# Design review: a minibinder against Megamonas acylphosphatase

The target was acylphosphatase from Megamonas, possibly a single domain of the protein.

Target sequence: MTDVKRYKAILTGRVQGVGLRFFTMENASKLGLTGWVKNMADGTVHLEVQGEDSVITEFVNIIKKGNFIINVETFDAEEIPVIEEEKAFIIRN

Starting minibinder, 73 residues: MSEKEQEKVIERTGKMMEKNKNKPGPNADSLRGIYSEFQKLKKEYFKTKDPKKRKEIIEKILFLKKIFDKLLQ

Co-folded model of the target and the binder:
């Protein structure tokens, strides 16, 4: 049974200027997820991600793990309504 | 990638980043931060003689180059 969900999230840590937006877009695209990611003026990264809930869980775990330069200290997520016409995961500026 | 090619990657990446690290704009702090990380990896590369470790460092440098290039756009 397919259960499409959408989440918004706020990420803190070493998350800007370290390629997190590109890392996020690449992984979301590979997993067939849609949404967006944006750097915020306060140093946080905001994202919205949509797709099958178990795939979103996998995506979140990948982002939380980060890599040698990306360090996500907090990942604060909230479920939001699904958007019907979203076809890609993009970086917003 | 041979060690000769690895050293060329480091040299070319370093020249490109040094030329652009102080470019003004919304990404200025990010450019300088990525360059600082590159400098750390370069030092580590020349301290080790382990080919496996050197290969890992080059992969990280190439990731940093990719980010830096995108931030310049």
């Amino acid at each position: 049974m397919t259960d499409v969900k959408r989440y918004k999230a706020i990420l803190t840590g070493r998350v800007q200027g370290v390629g997190l937006r590109f890392f996020t877009m690449e992984n979301a695209s590979k997993l067939g997820l849609t949404g967006w990611v944006k750097n915020m003026a306060d140093g946080t990264v905001h994202l919205e991600v949509q797709g099958e809930d178990s795939v979103i869980t996998e995506f979140v775990n990948i982002i939380k793990k980060g890599n040698f330069i990306i360090n996500v200290e907090t990942f604060d997520a909230e479920e939001i309504p699904v958007i019907e016409e979203e076809k890609a995961f993009i970086i917003r500026n | 990638m041979s060690e000769k090619e690895q050293e060329k990657v480091i040299e070319r990446t370093g020249k490109m980043m040094e030329k652009n690290k102080n470019k003004p704009g919304p990404n200025a702090d990010s450019l300088r931060g990525i360059y600082s990380e590159f400098q750390k990896l370069k030092k580590e590369y020349f301290k080790t003689k382990d080919p496996k470790k050197r290969k890992e460092i080059i992969e990280k440098i190439l990731f940093l180059k990719k980010i830096f290039d995108k931030l310049l756009q």

The modelled site on the target comprised loop residues Arg14 and Gly17 to Gly19, helix residues Leu20 to Phe22 and Glu26, the Asn67 to Ile69 loop, and Ile91 and Asn93 near the C-terminus. All structures and binding effects described here were computed, not measured.

## Round 1: I67Y

The replacement I67Y, in binder helix 3, left predicted binding about the same. Neither the starting design nor the variant with the larger, aromatic side chain could be placed reliably on the target. The starting design remained the baseline.

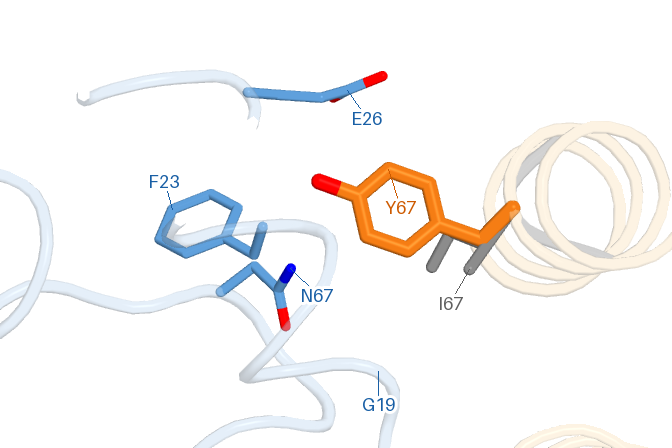
I67Y with target Gly19, Phe23, Glu26 and Asn67 in blue, the old side chain in gray overlaid on the new pose, and the new side chain in orange. The close-ups each come from a single predicted structure, whose polar contacts are dashed; some don't hold up in repeat predictions, and the text doesn't count them.

## Round 2: K66Y + I67L

K66Y + I67L performed on a par with the baseline in silico and was not kept. Exchanging a charge for a ring and reshaping its neighbor in helix 3 still produced no dependable binding mode.

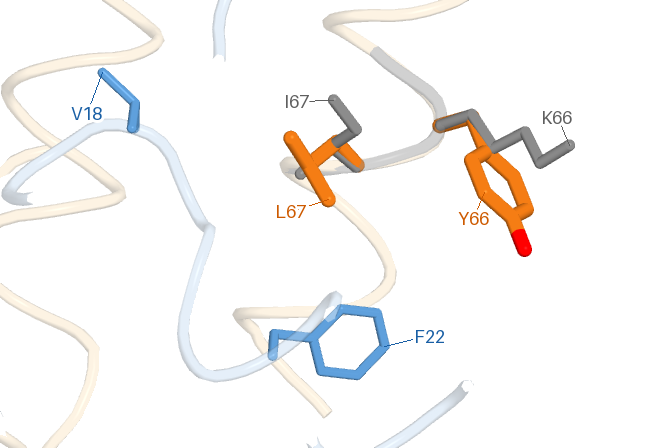
K66Y + I67L with target Val18 and Phe22, the old binder overlaid on the new pose.

## Round 3: P26I

P26I was predicted to strengthen binding and entered the baseline. A defined pose emerged, in which Ile26, in a binder loop, made a backbone hydrogen bond to target Arg21 and rested against target Ile91. Isoleucine offers a longer hydrophobic reach than proline, which may have helped seat the loop.

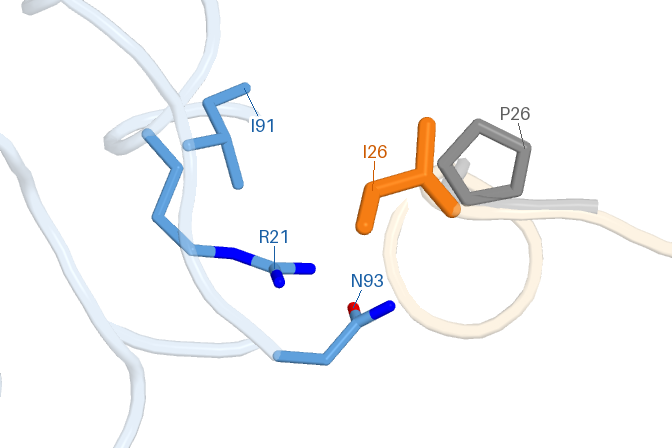
P26I with target Arg21, Ile91 and Asn93, the old binder overlaid on the new pose.

## Round 4: I26P + K66E

I26P + K66E underperformed the baseline in silico and was dropped. The pose became uncertain again. Binder Lys66 had no consistent partner, so removing Ile26 from target Arg21 and Ile91 was the likelier cause, although the charge reversal was not tested separately.

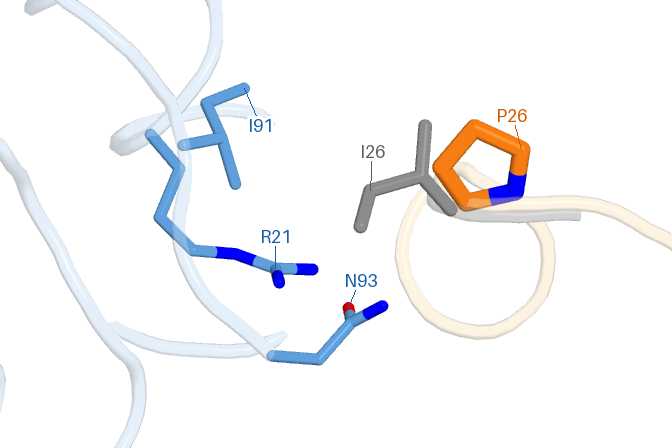
I26P overlaid on the earlier pose, with target Arg21, Ile91 and Asn93.

## Round 5: I34F + L71Y

I34F + L71Y was predicted to weaken binding greatly. In the baseline, Ile34 in helix 2 grazed target Gly17 and Ile69, while Leu71 in helix 3 lay against target Phe22. The variant had no reliable placement and was discarded; either new ring may have been too bulky.

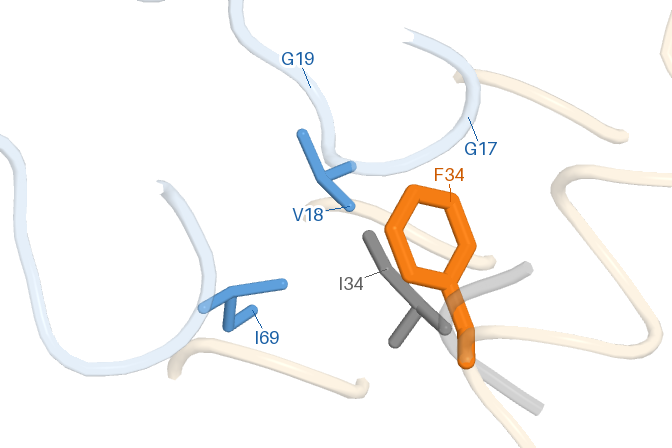
I34F with target Gly17, Val18, Gly19 and Ile69.

## Round 6: I34V

I34V underperformed in silico, so the baseline kept Ile34. Valine, one carbon smaller, brushed target Gly17 and Ile69 just as isoleucine had. The contacts did not explain the decline.

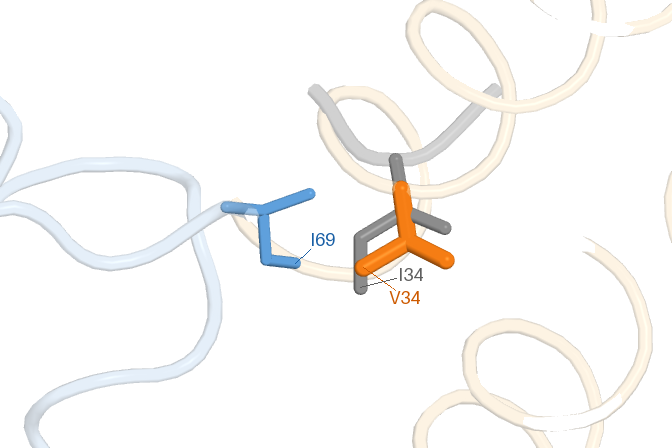
I34V with target Ile69.

## Round 7: S30N

With S30N, predicted binding weakened sharply, and the baseline stood. Ser30 in binder helix 2 had hydrogen-bonded to the backbone of target Gly19, whereas the variant found no clear pose. Asparagine can also form hydrogen bonds, but its larger, neutral amide apparently suited this loop poorly.

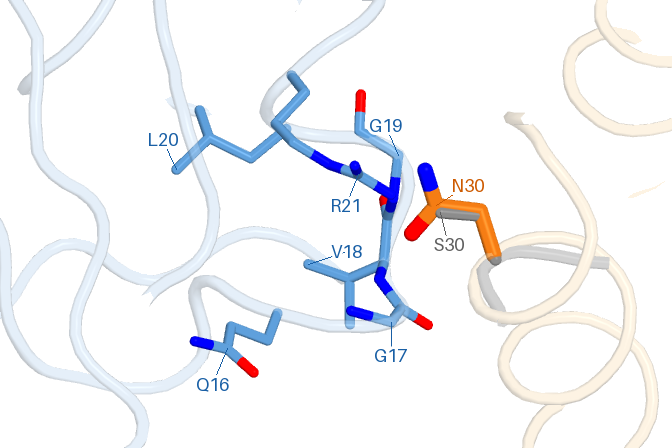
S30N overlaid on the earlier pose, with target Gln16 through Arg21.

## Round 8: M17Y + S30I

M17Y + S30I underperformed by a wide margin in silico and was set aside. No trustworthy pose remained. Isoleucine lacks the hydroxyl that had bonded to target Gly19, a plausible cause. Binder Met17 in helix 1 had no stable target contact, but its replacement could also have contributed.

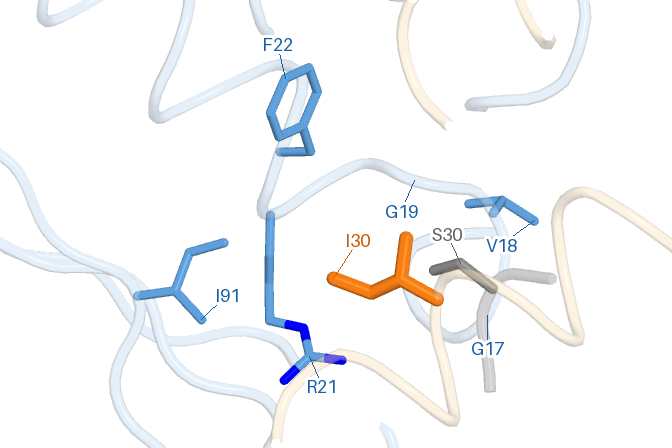
S30I with target Gly17 to Gly19, Arg21, Phe22 and Ile91.

## Round 9: K60I

K60I was predicted to weaken binding severely and was rejected. Lys60 in binder helix 3 had leaned on target Phe68, and with isoleucine the binder's placement was unresolved. Lysine's long, flexible chain can lie along an aromatic ring, which a shorter, branched one may have failed to do.

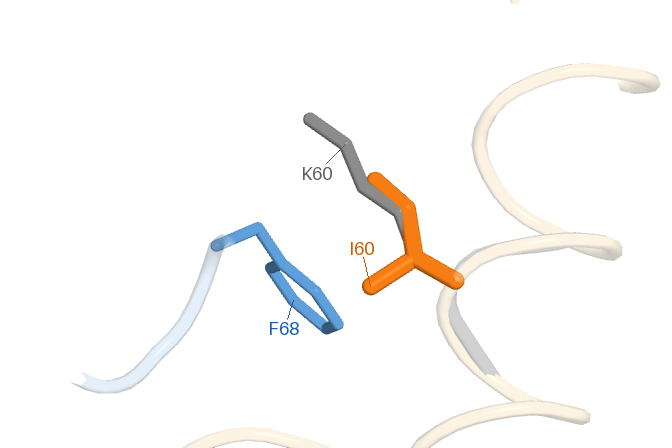
K60I overlaid on the earlier pose, with target Phe68.

## Round 10: K60V

K60V also underperformed heavily in silico, and Lys60 stayed. The pose that had brought it against target Phe68 gave way to an uncertain one. Both replacements were beta-branched and uncharged, so reach, charge or helix stability could have mattered.

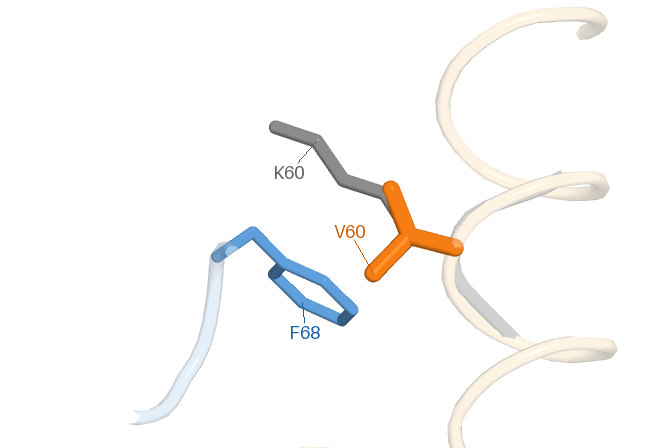
K60V overlaid on the earlier pose, with target Phe68.

## Round 11: S30D

S30D was predicted to strengthen binding greatly and joined P26I in the baseline. Where serine had bonded only to target Gly19, aspartate hydrogen-bonded to the backbone of Gly17, Val18 and Gly19, nestled against both glycines and formed a salt bridge with target Arg21.

Backbone NH groups near the start of a helix, flanked by an arginine, make a typical anion-binding site. That probably explained why aspartate fared so differently from the similarly sized asparagine. Elsewhere, binder Ile26 gained contact with target Asn93, while binder Asp29 lost its salt bridge to Arg21 and its hydrogen bond to target Asn39.

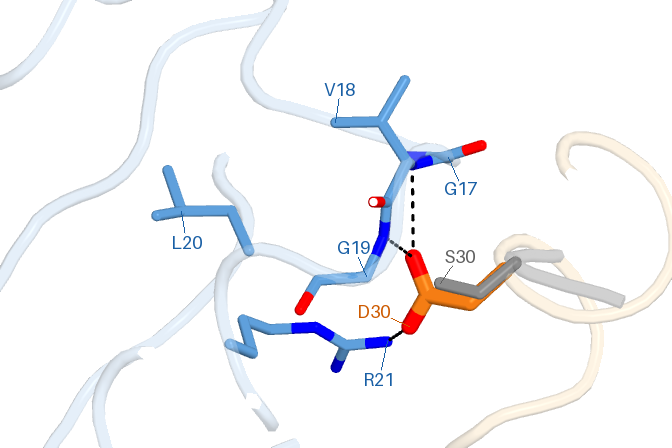
S30D with target Gly17 through Arg21.

## Round 12: D30E

D30E substantially underperformed the new baseline in silico and was not kept. Glutamate retained the salt bridge to target Arg21 but lost the bonds to the loop backbone. Binder Ile26 also lost its hydrogen bond to Arg21, though Ile34 gained contact with target Val18. The extra methylene seemingly carried the charge out of position.

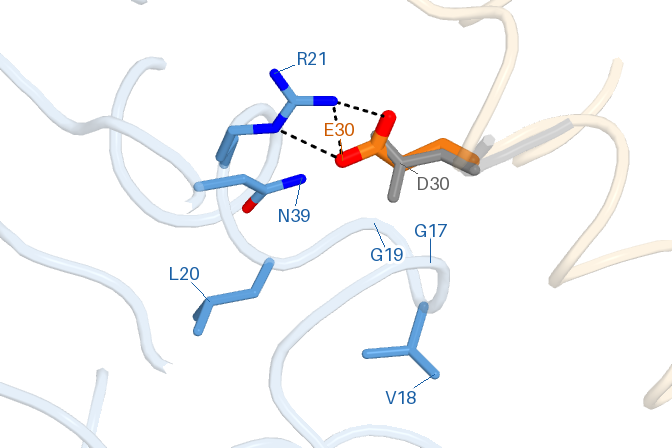
D30E with target Gly17 through Arg21 and Asn39.

## Round 13: N27E + D30M

For N27E + D30M, the prediction was much weaker binding, and the baseline held. Binder loop residue Asn27 had only skimmed target Arg21 and Ile91, whereas Asp30 had been closely engaged. Losing its carboxylate plausibly explained why the variant had no settled pose, but the two effects were not separated.

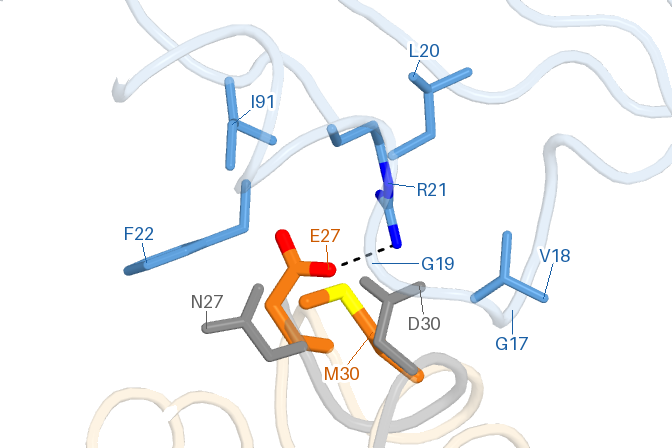
N27E + D30M with target Gly17 through Phe22 and Ile91.

## Round 14: N27F + K65H

N27F + K65H far outperformed the baseline in silico, and both replacements were carried forward. In place of asparagine's glancing contacts, Phe27 packed against target Phe22 and Ile91, a hydrophobic surface suited to a ring. Position 65 in helix 3 had no lasting target contact before or after, which pointed to Phe27 without isolating its effect.

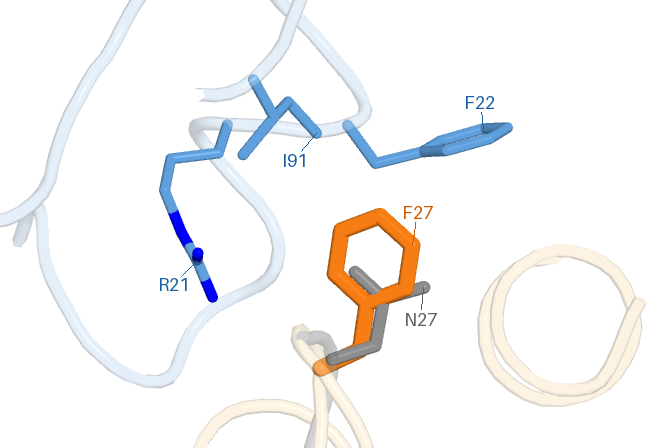
N27F with target Arg21, Phe22 and Ile91.

## Round 15: F27Y

F27Y made little difference to predicted binding, so Phe27 remained. Tyrosine covered the same target residues, Phe22 and Ile91, suggesting that the ring did the work and the hydroxyl was merely tolerated.

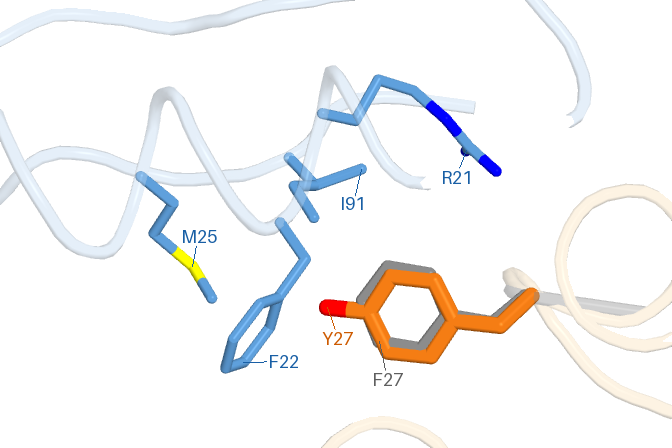
F27Y with target Arg21, Phe22, Met25 and Ile91.

## Round 16: F63W

F63W was predicted to weaken binding and was dropped. Phe63 in binder helix 3 had sat against target Asn67 and Phe68; tryptophan kept both and also reached Ile69. The added contact left the decline unexplained, though the larger ring may have fitted awkwardly.

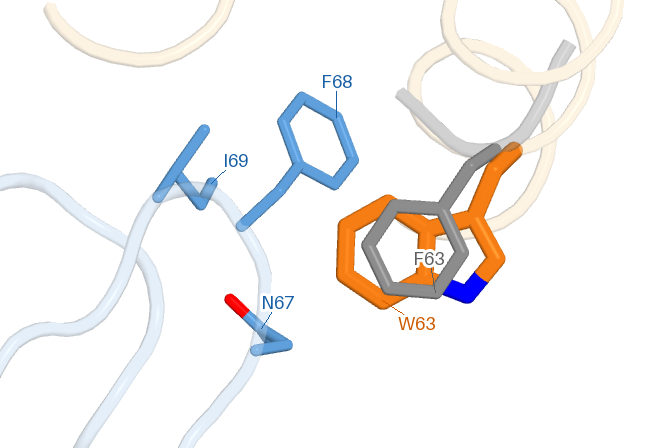
F63W with target Asn67, Phe68 and Ile69.

## Round 17: D30A

D30A underperformed in silico, and Asp30 was retained. Alanine lost the backbone bonds to target Val18 and Gly19 and the salt bridge to Arg21, only brushing the loop. Binder Asp29 took over that salt bridge, settled against target Gly17 and bonded to its backbone, perhaps cushioning the loss.

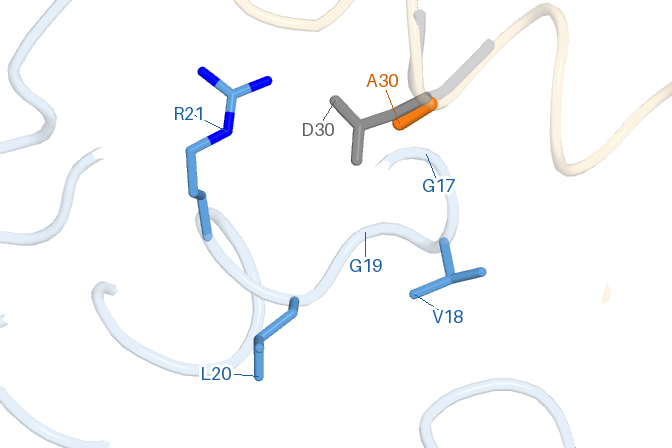
D30A with target Gly17 through Arg21.

## Round 18: I26P + F27N

I26P + F27N, which restored the starting loop residues, was predicted to weaken binding greatly and was discarded. Pro26 kept the backbone bond to target Arg21, but the loop's packing against target Phe22, Ile91 and Asn93 vanished. Binder Asp30 regained a bond to the target Gly17 backbone, which evidently could not compensate.

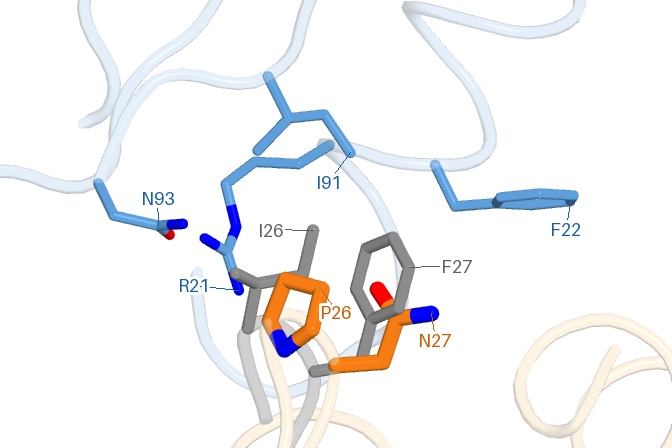
I26P + F27N with target Arg21, Phe22, Ile91 and Asn93.

## The final design

The best design came from round 14 and carried P26I + N27F + S30D + K65H. It far outperformed the start in silico, with a confidently predicted interface.

Final sequence: MSEKEQEKVIERTGKMMEKNKNKPGIFADDLRGIYSEFQKLKKEYFKTKDPKKRKEIIEKILFLHKIFDKLLQ

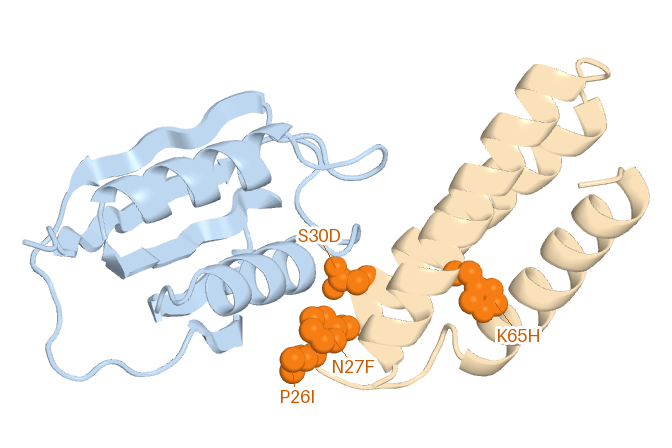
The final complex, with the target in pale blue, the binder in pale orange and side chains that differ from the start as orange spheres.

## What the predictions favored

The predictions favored aspartate at binder position 30, its short carboxylate meeting both the target's Gly17 to Gly19 loop and Arg21. Beside it, they favored isoleucine at 26 and phenylalanine or tyrosine at 27, together covering target Phe22, Ile91 and Asn93.

Binder Leu41, Lys60, Phe63 and Leu64 gathered around target Phe68, and binder Lys70 and Leu71 met target Phe22. Salt bridges joined binder Glu37 to target Arg14 and binder Lys70 to target Glu26, while binder Lys40 sat near the like-charged Arg14. Of these positions, only 60 and 63 were varied alone, with lysine and phenylalanine preferred.

The predictions argued against longer or neutral side chains at 30, valine at 34, beta-branched residues at 60, tryptophan at 63, and aromatic rings at 34 and 71 together.